The binder covers a patch of the target made up of a short helix, the loop after it, and neighboring strand and loop residues, with hydrophobic side chains lying beside acidic ones. The target is a ribbon-helix-helix domain protein from Clostridia, the antitoxin component of a toxin-antitoxin system, and the binder is a nanobody.

Target sequence: MRKKRRRKARGKAMKCSISTYYKILDAELYNYDDGYMQLNVDIDTKNIDLEEYVSMQKKSIADMCNVPEENVIPISRLEYETYTDE

Starting nanobody: EVQLVESGGGLVQPGGSLRLSCAASGFTFSSYNMAWYRQAPGKGRELVAGISRVGFTAYADSVKGRFTISRDNAKNTLYLQMNSLRPEDTAVYYCAAYRREGTNLSDTIYYWGQGTLVTVSS

A model of the two together, with the target as the first chain:
Amino acid sequence: MRKKRRRKARGKAMKCSISTYYKILDAELYNYDDGYMQLNVDIDTKNIDLEEYVSMQKKSIADMCNVPEENVIPISRLEYETYTDE
Amino acid sequence: EVQLVESGGGLVQPGGSLRLSCAASGFTFSSYNMAWYRQAPGKGRELVAGISRVGFTAYADSVKGRFTISRDNAKNTLYLQMNSLRPEDTAVYYCAAYRREGTNLSDTIYYWGQGTLVTVSS
């Protein structure tokens, strides 16, 4: 009997650090003014669907802030830094 | 039965620090958003800080940079580290647990602790 041993390269989940940024409208936490939030996460997935990820984060933020999902607006890093560094 | 029990309140001088704890039981802690609210004498209850079930945090402007909310899901405990305390931080602080059960804002169910008093006075 012959044994075959092969090392097989497998697709591994890619380890990433993701930062996404959001503007929140009319939340009690921000005294019903515009609020700004940064979410940072390390992910260990083979693929990432950024559109789906952002959609899930909008829901999570809306749930936490008790606002409608449409009141959570994805924004650029530049816009976030403009309103949080000042 | 859901229970939220706050502790760590007390009397402290301006500029001082306190750490509040909220021990939770009777529900799956990691599935809930958590928050600290406060109510000063003669005022309505106001949201101070929130932490989502996945750990995202947010703060009222009046406490940003001074207060830090955190959670330890292994211990079913919510924390609020309060630094650089001011007389206007004087209030009863309440732990809240909440989760939206549907898509409507009215579907959000809140559970409340009984509160712990924080007094900041010279």
């Amino acid at each position: 009997m012959r044994k075959k041993r092969r090392r097989k390269a497998r697709g591994k989940a890619m380890k990433c650090s993701i930062s996404t940024y959001y503007k929140i409208l009319d939340a009690e936490l921000y005294n019903y003014d515009d609020g700004y939030m940064q979410l940072n996460v390390d992910i260990d997935t083979k693929n990432i669907d950024l559109e789906e990820y952002v959609s899930m984060q909008k829901k999570s933020i809306a749930d936490m802030c008790n606002v409608p999902e449409e009141n959570v607006i994805p924004i650029s890093r530049l816009e976030y830094e403009t309103y949080t560094d000042e | 039965e859901v229970q939220l029990v706050e502790s760590g309140g007390g009397l402290v001088q301006p500029g001082g620090s306190l750490r509040l704890s909220c021990a939770a039981s009777g529900f799956t802690f990691s599935s809930y958003n958590m928050a600290w609210y406060r109510q000063a004498p003669g005022k309505g209850r106001e949201l101070v800080a929130g932490i989502s079930r996945v750990g995202f945090t947010a703060y009222a402007d009046s406490v940003k940079g001074r207060f830090t909310i955190s959670r330890d899901n292994a211990k079913n405990t919510l924390y609020l580290q309060m630094n650089s305390l001011r007389p206007e931080d004087t209030a009863v602080y309440y732990c809240a647990a909440y989760r939206r059960e549907g898509t409507n804002l009215s579907d959000t169910i809140y559970y409340w602790g009984q509160g712990t008093l924080v007094t900041v006075s010279s």

Numbering is sequential along each chain and follows no antibody scheme. All structures and outcomes here come from computer predictions of the interface, not from measurements.

At the start, binder Asn33 and Arg53 make polar contacts with target Asp63, while binder Ser52 and Tyr98 lie against target Met64. CDR3 follows the target's Asn66 to Pro68 loop, and framework Leu47 rests on target Glu28 and Leu29. Each design is made from, and compared with, the best so far, called the incumbent.

## Design 1: A58G/L105V

Binder Ala58 in CDR2 rests on target Leu29, and Leu105 in CDR3 covers target Asn66, Val67 and Pro68. With both shortened, predicted binding is much stronger, and this design becomes the incumbent. Val105 keeps the same partners, while Gly58 only grazes the target. Binder Phe56 trades target Gln57 for Met37, Ile61 and Met64. That hydrophobic packing may explain the gain, but neither change can be credited alone.

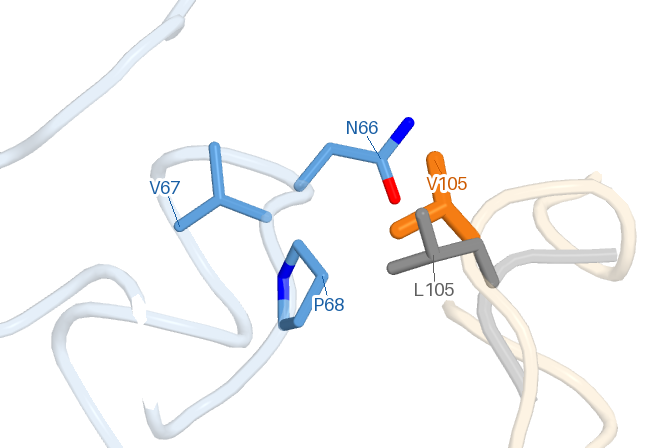
L105V, with the old side chain in gray, the new one in orange, and target Asn66, Val67 and Pro68 in blue. Only one of the repeated predictions is pictured each time, with dashes for its possible hydrogen bonds; a bond that most other predictions lack is treated as absent in the text.

## Design 2: S52I/Y59W

In CDR2, Ser52 sits against target Met64, and Tyr59 brushes target Leu29 and Tyr30. The pair is predicted to destabilize the complex severely. No reliable binding pose emerges; added bulk at either position could be responsible.

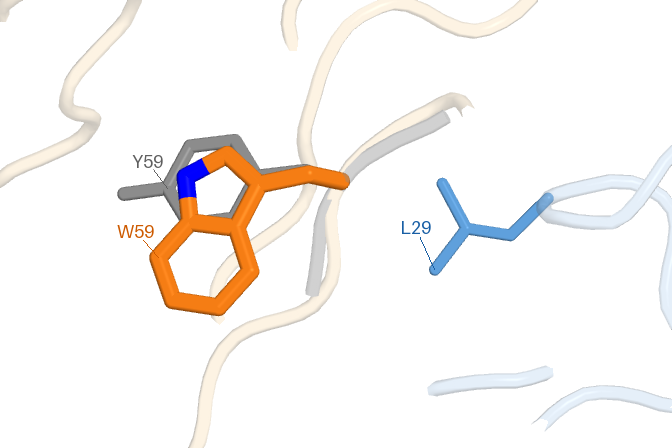
Y59W laid onto the earlier design's pose, beside target Leu29.

## Design 3: N33Q

Asn33 in CDR1 hydrogen-bonds to the side chain and backbone of target Asp63 and touches target Met64. Predicted affinity decreases sharply with glutamine, and the binder's placement becomes uncertain. The extra methylene probably carries the amide past its partners.

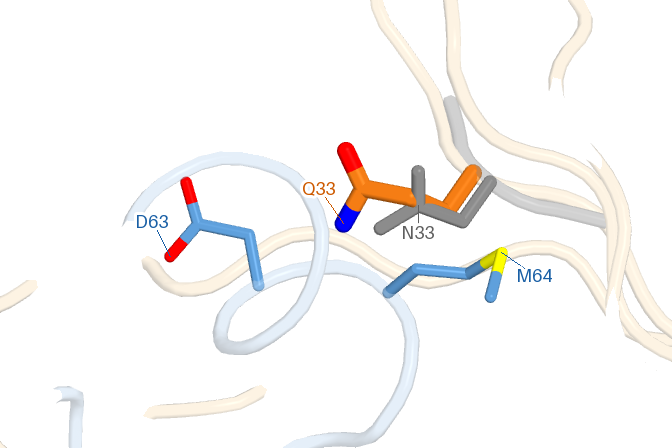
N33Q with target Asp63 and Met64.

## Design 4: R100H

Arg100 in CDR3 hydrogen-bonds to the backbone of target Val67. The histidine variant is expected to be a far weaker binder and has no dependable pose. Its shorter side chain may not reach that backbone.

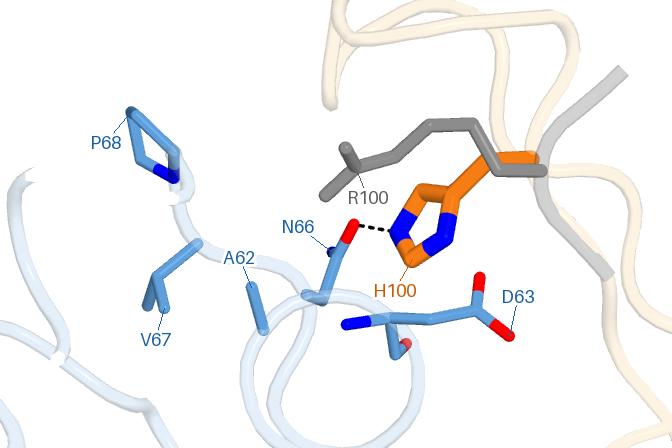
R100H with target Ala62, Asp63 and Asn66 to Pro68.

## Design 5: G50A

Gly50 in CDR2 makes only glancing contact with target Leu29 and Met64. Alanine is predicted to stabilize the complex and is carried forward. Its methyl group meets target Met64, plausibly filling a small hydrophobic gap.

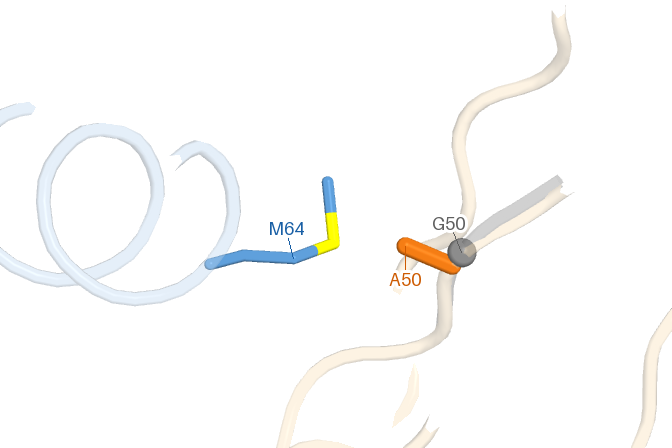
G50A beside target Met64.

## Design 6: S52F/Y98M

Binder Ser52 and Tyr98 (CDR3) both touch target Met64, and the tyrosine also hydrogen-bonds to its backbone. This design greatly underperforms in silico and cannot be placed with confidence. Phenylalanine may crowd the helix, and methionine lacks the tyrosine hydroxyl, but their effects are not separated.

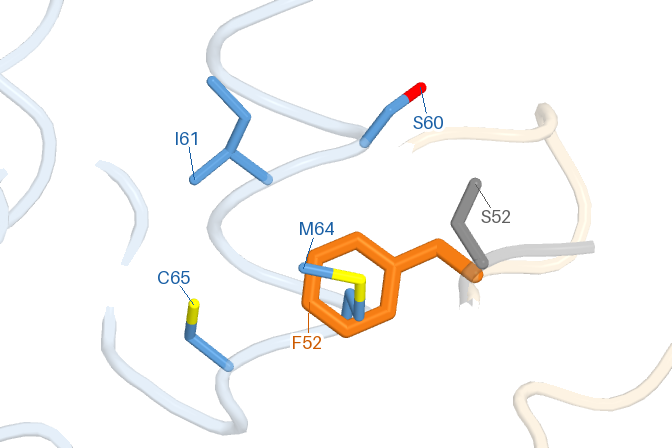
S52F laid onto the earlier design's pose, with target Ser60, Ile61, Met64 and Cys65.

## Design 7: A50F

The incumbent's Ala50 contacts target Met64. With phenylalanine there, predicted binding is much weaker. No convincing pose remains, suggesting that the space takes a methyl group but not a ring.

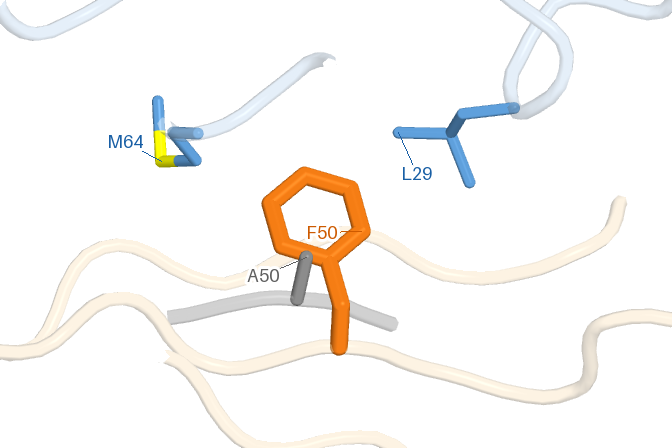
A50F with target Leu29 and Met64.

## Design 8: I51W/R100I

Ile51 in CDR2 skims target Met64, while binder Arg100 bonds to the backbone of target Val67. Predicted affinity decreases. Trp51 stays marginal, and Ile100 only brushes target Asp63 and Asn66, although binder Asn33 gains packing against Asp63. The lost hydrogen bond is a likely cause, but the contacts do not explain why this pair costs less than R100H.

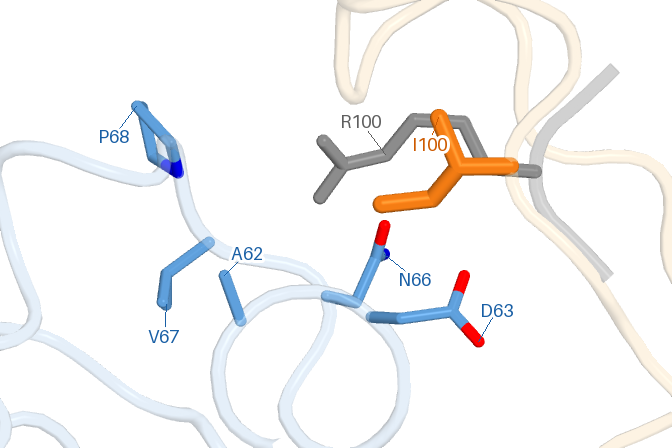
R100I with target Ala62, Asp63 and Asn66 to Pro68.

## Design 9: G58E/Y110R

Binder Gly58 lightly touches target Leu29, Met37 and Met64, and Tyr110 in CDR3 grazes target Glu28 and Asn66. Together the changes are predicted to destabilize the complex greatly, leaving the pose unresolved. A carboxylate among hydrophobic side chains is probably costly, and losing the tyrosine may add to that.

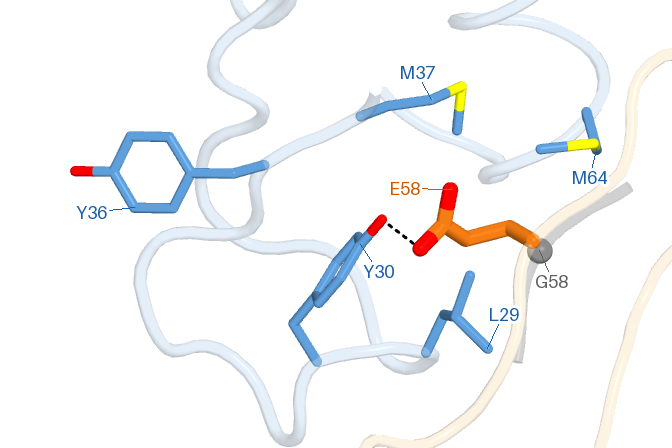
G58E with target Leu29, Tyr30, Tyr36, Met37 and Met64.

## Design 10: Y110K

Binder Tyr110, just within reach of target Glu28 and Asn66, now changes alone. The design underperforms in silico. Lys110 keeps only a faint contact with Glu28 and forms no salt bridge. The ring may support CDR3's shape, though the contacts leave this open.

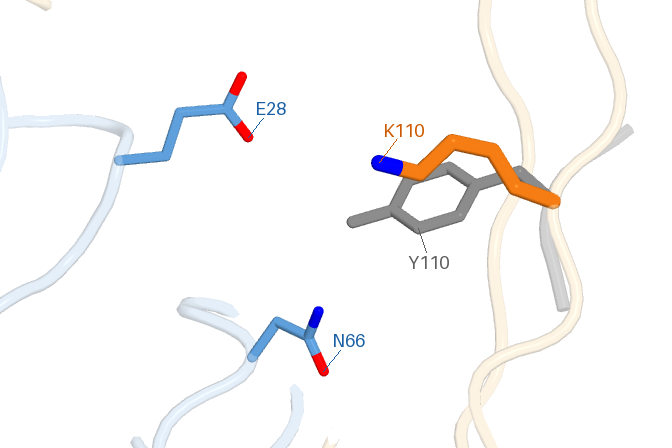
Y110K with target Glu28 and Asn66.

## Design 11: F56L

Phe56 in CDR2 lies across target Met37, Leu39, Ser60, Ile61 and Met64. Predicted affinity increases with leucine, making this the incumbent. Leu56 gives up Met37 and keeps the rest, so a smaller, branched side chain may fit more comfortably between the target's helix and strand.

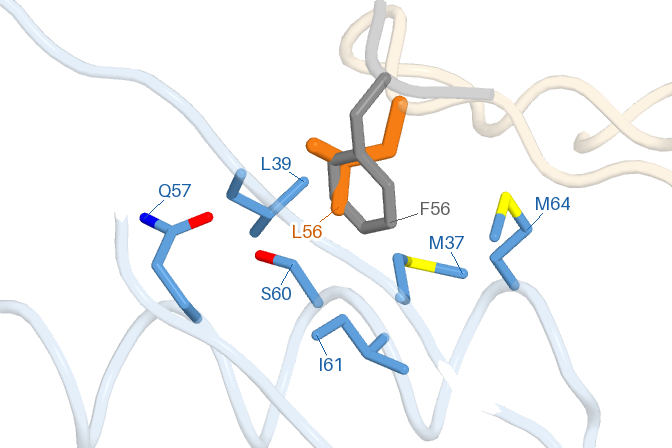
F56L with target Met37, Leu39, Gln57, Ser60, Ile61 and Met64.

## Design 12: I51W/G58I

Binder Ile51 and Gly58 both skim target Met64, and the glycine also skims target Leu29. Predicted binding is far weaker for this pair. Trp51 has no stable partner, while Ile58 presses on target Leu29, Met37 and Met64. Binder Tyr37 loses its hydrogen bond and packing with target Glu28, and binder Asn33 loses its bond to the target Asp63 backbone. Bulk at 58 may wedge the surfaces apart, though Trp51 could contribute.

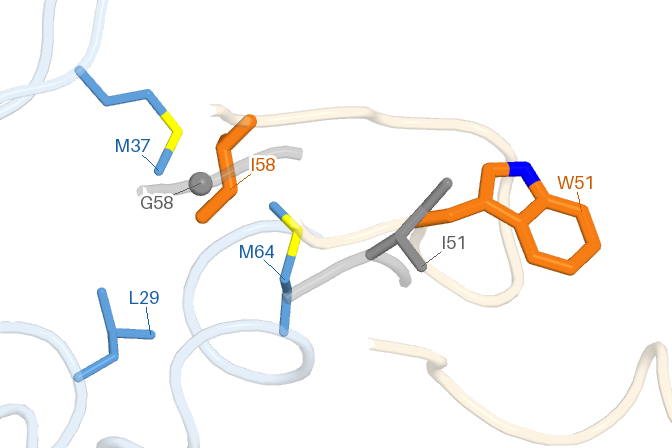
I51W/G58I with target Leu29, Met37 and Met64.

## Design 13: N33P

Binder Asn33 holds target Asp63 by side chain and backbone. The proline variant is expected to be a weaker binder. Pro33 rests on Asp63 but cannot donate hydrogen bonds, which probably accounts for the loss. Binder Leu56 also slips off target Ile61.

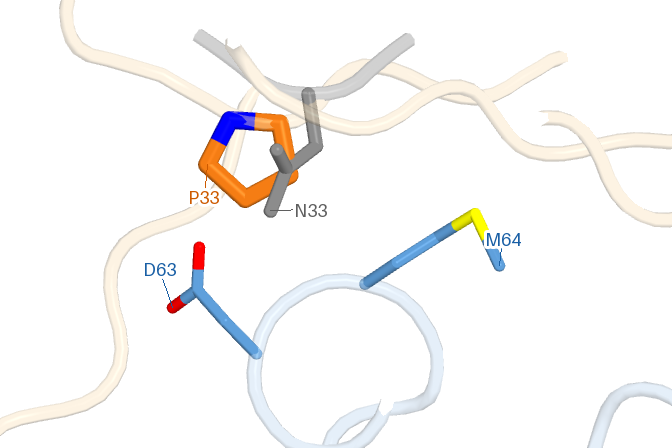
N33P with target Asp63 and Met64.

## Design 14: T103E

Thr103 in CDR3 has no consistent contact with the target. Predicted affinity is essentially unchanged, and the incumbent stays. Glu103 finds no partner either, presumably because it faces solvent.

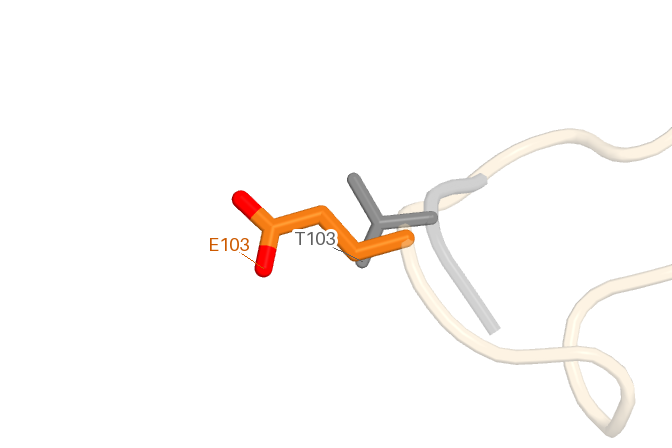
T103E, with no target residue near enough to draw.

## Design 15: V54L/G58A

In CDR2, Val54 makes no lasting target contact, and Gly58 grazes target Leu29 and Met64. The design performs about like the incumbent in silico and is not kept. Leu54 brushes target Ser60, and Ala58 settles against Met64. A methyl at 58 thus seems tolerable in this background.

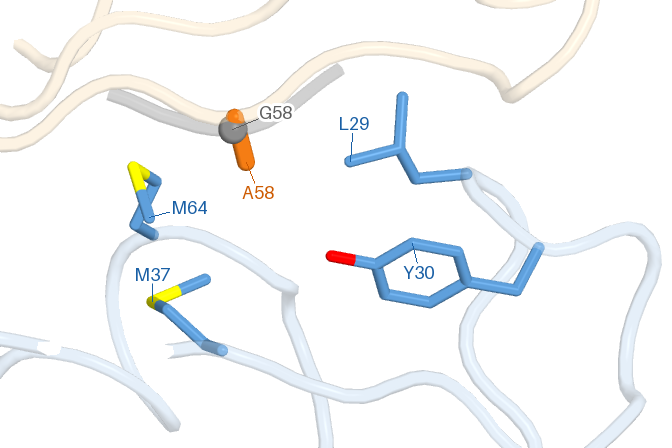
G58A with target Leu29, Tyr30, Met37 and Met64.

## Design 16: S52G

Binder Ser52 lies against target Met64. Predicted binding holds about level with glycine, so serine stays. Gly52 hardly reaches Met64, while binder Asn33 gains packing on target Asp63. The serine hydroxyl appears dispensable.

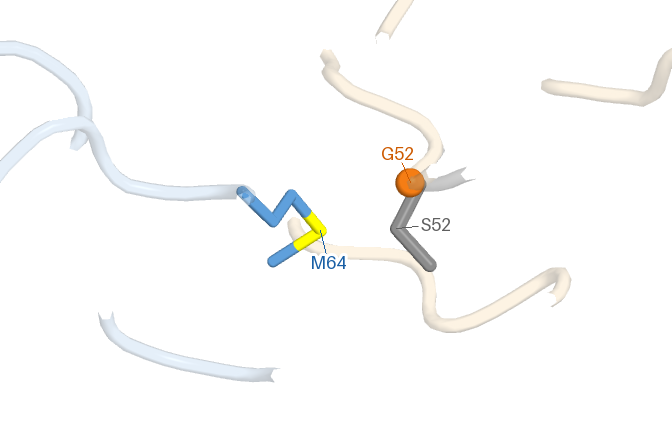
S52G beside target Met64.

## Design 17: V54L

Binder Val54, which lacks a regular target partner, changes on its own. Predicted affinity is about the same, and valine is retained. Leu54 also makes no persistent contact, consistent with a position outside the interface.

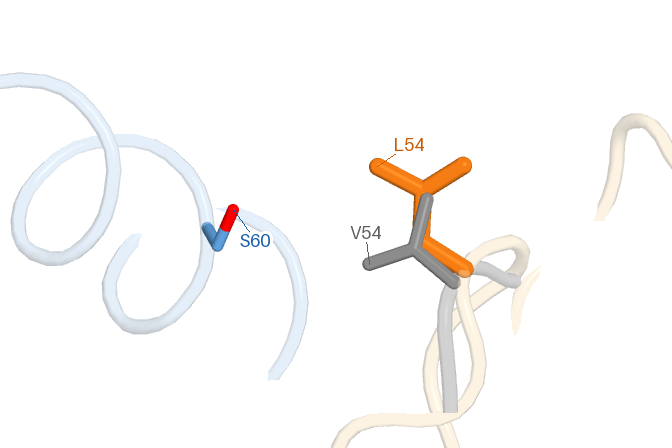
V54L near target Ser60.

## Design 18: Y98L/Y110V

Binder Tyr98 packs against target Met64 and bonds to its backbone, while binder Tyr110 skims target Glu28 and Asn66. Replacing both is predicted to destabilize the complex strongly. Neither new residue keeps a steady contact, probably because these aliphatic side chains lack tyrosine's reach and hydroxyl.

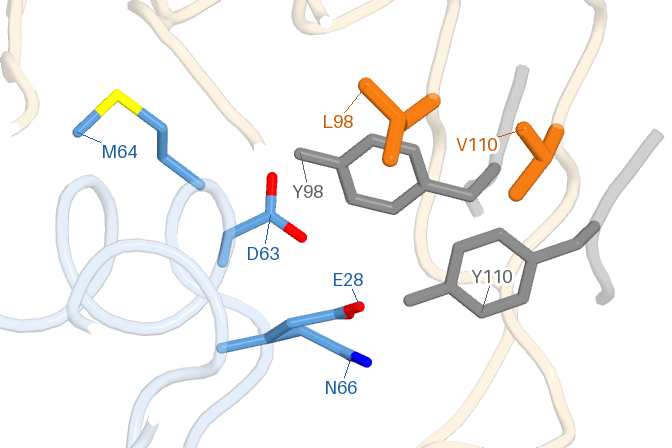
Y98L/Y110V with target Glu28, Asp63, Met64 and Asn66.

## The resulting binder

Design 11 is the overall best. It carries G50A/F56L/A58G/L105V, has a confidently modelled interface, and is expected to be a much stronger binder than the start.

Final sequence: EVQLVESGGGLVQPGGSLRLSCAASGFTFSSYNMAWYRQAPGKGRELVAAISRVGLTGYADSVKGRFTISRDNAKNTLYLQMNSLRPEDTAVYYCAAYRREGTNVSDTIYYWGQGTLVTVSS

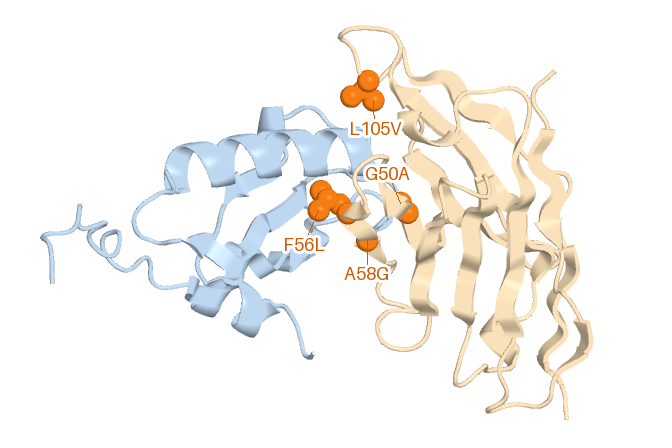
The final complex, with the target pale blue, the binder pale orange, and side chains that differ from the start as orange spheres.

The predictions favor a close fit around target Met64: alanine at binder position 50 over glycine or phenylalanine, leucine at 56 over phenylalanine, serine or glycine at 52, and glycine or alanine at 58. They also favor keeping binder Tyr98, although it is only ever replaced alongside another change.

Around that center, they favor binder Asn33 and Arg53 against target Asp63, and binder Arg100, Val105 and Thr108 along the target's Asn66 to Pro68 loop. Framework Tyr37 and Leu47 meet target Glu28, though like Arg53 and Thr108 they are never varied. Tyrosine is preferred to lysine at binder position 110, while 54 and 103 tolerate the changes tried. The designs to avoid, by these predictions, put bulk at binder positions 50, 52 or 58, place a charge at 58, or give up the hydrogen bonds from 33, 98 or 100.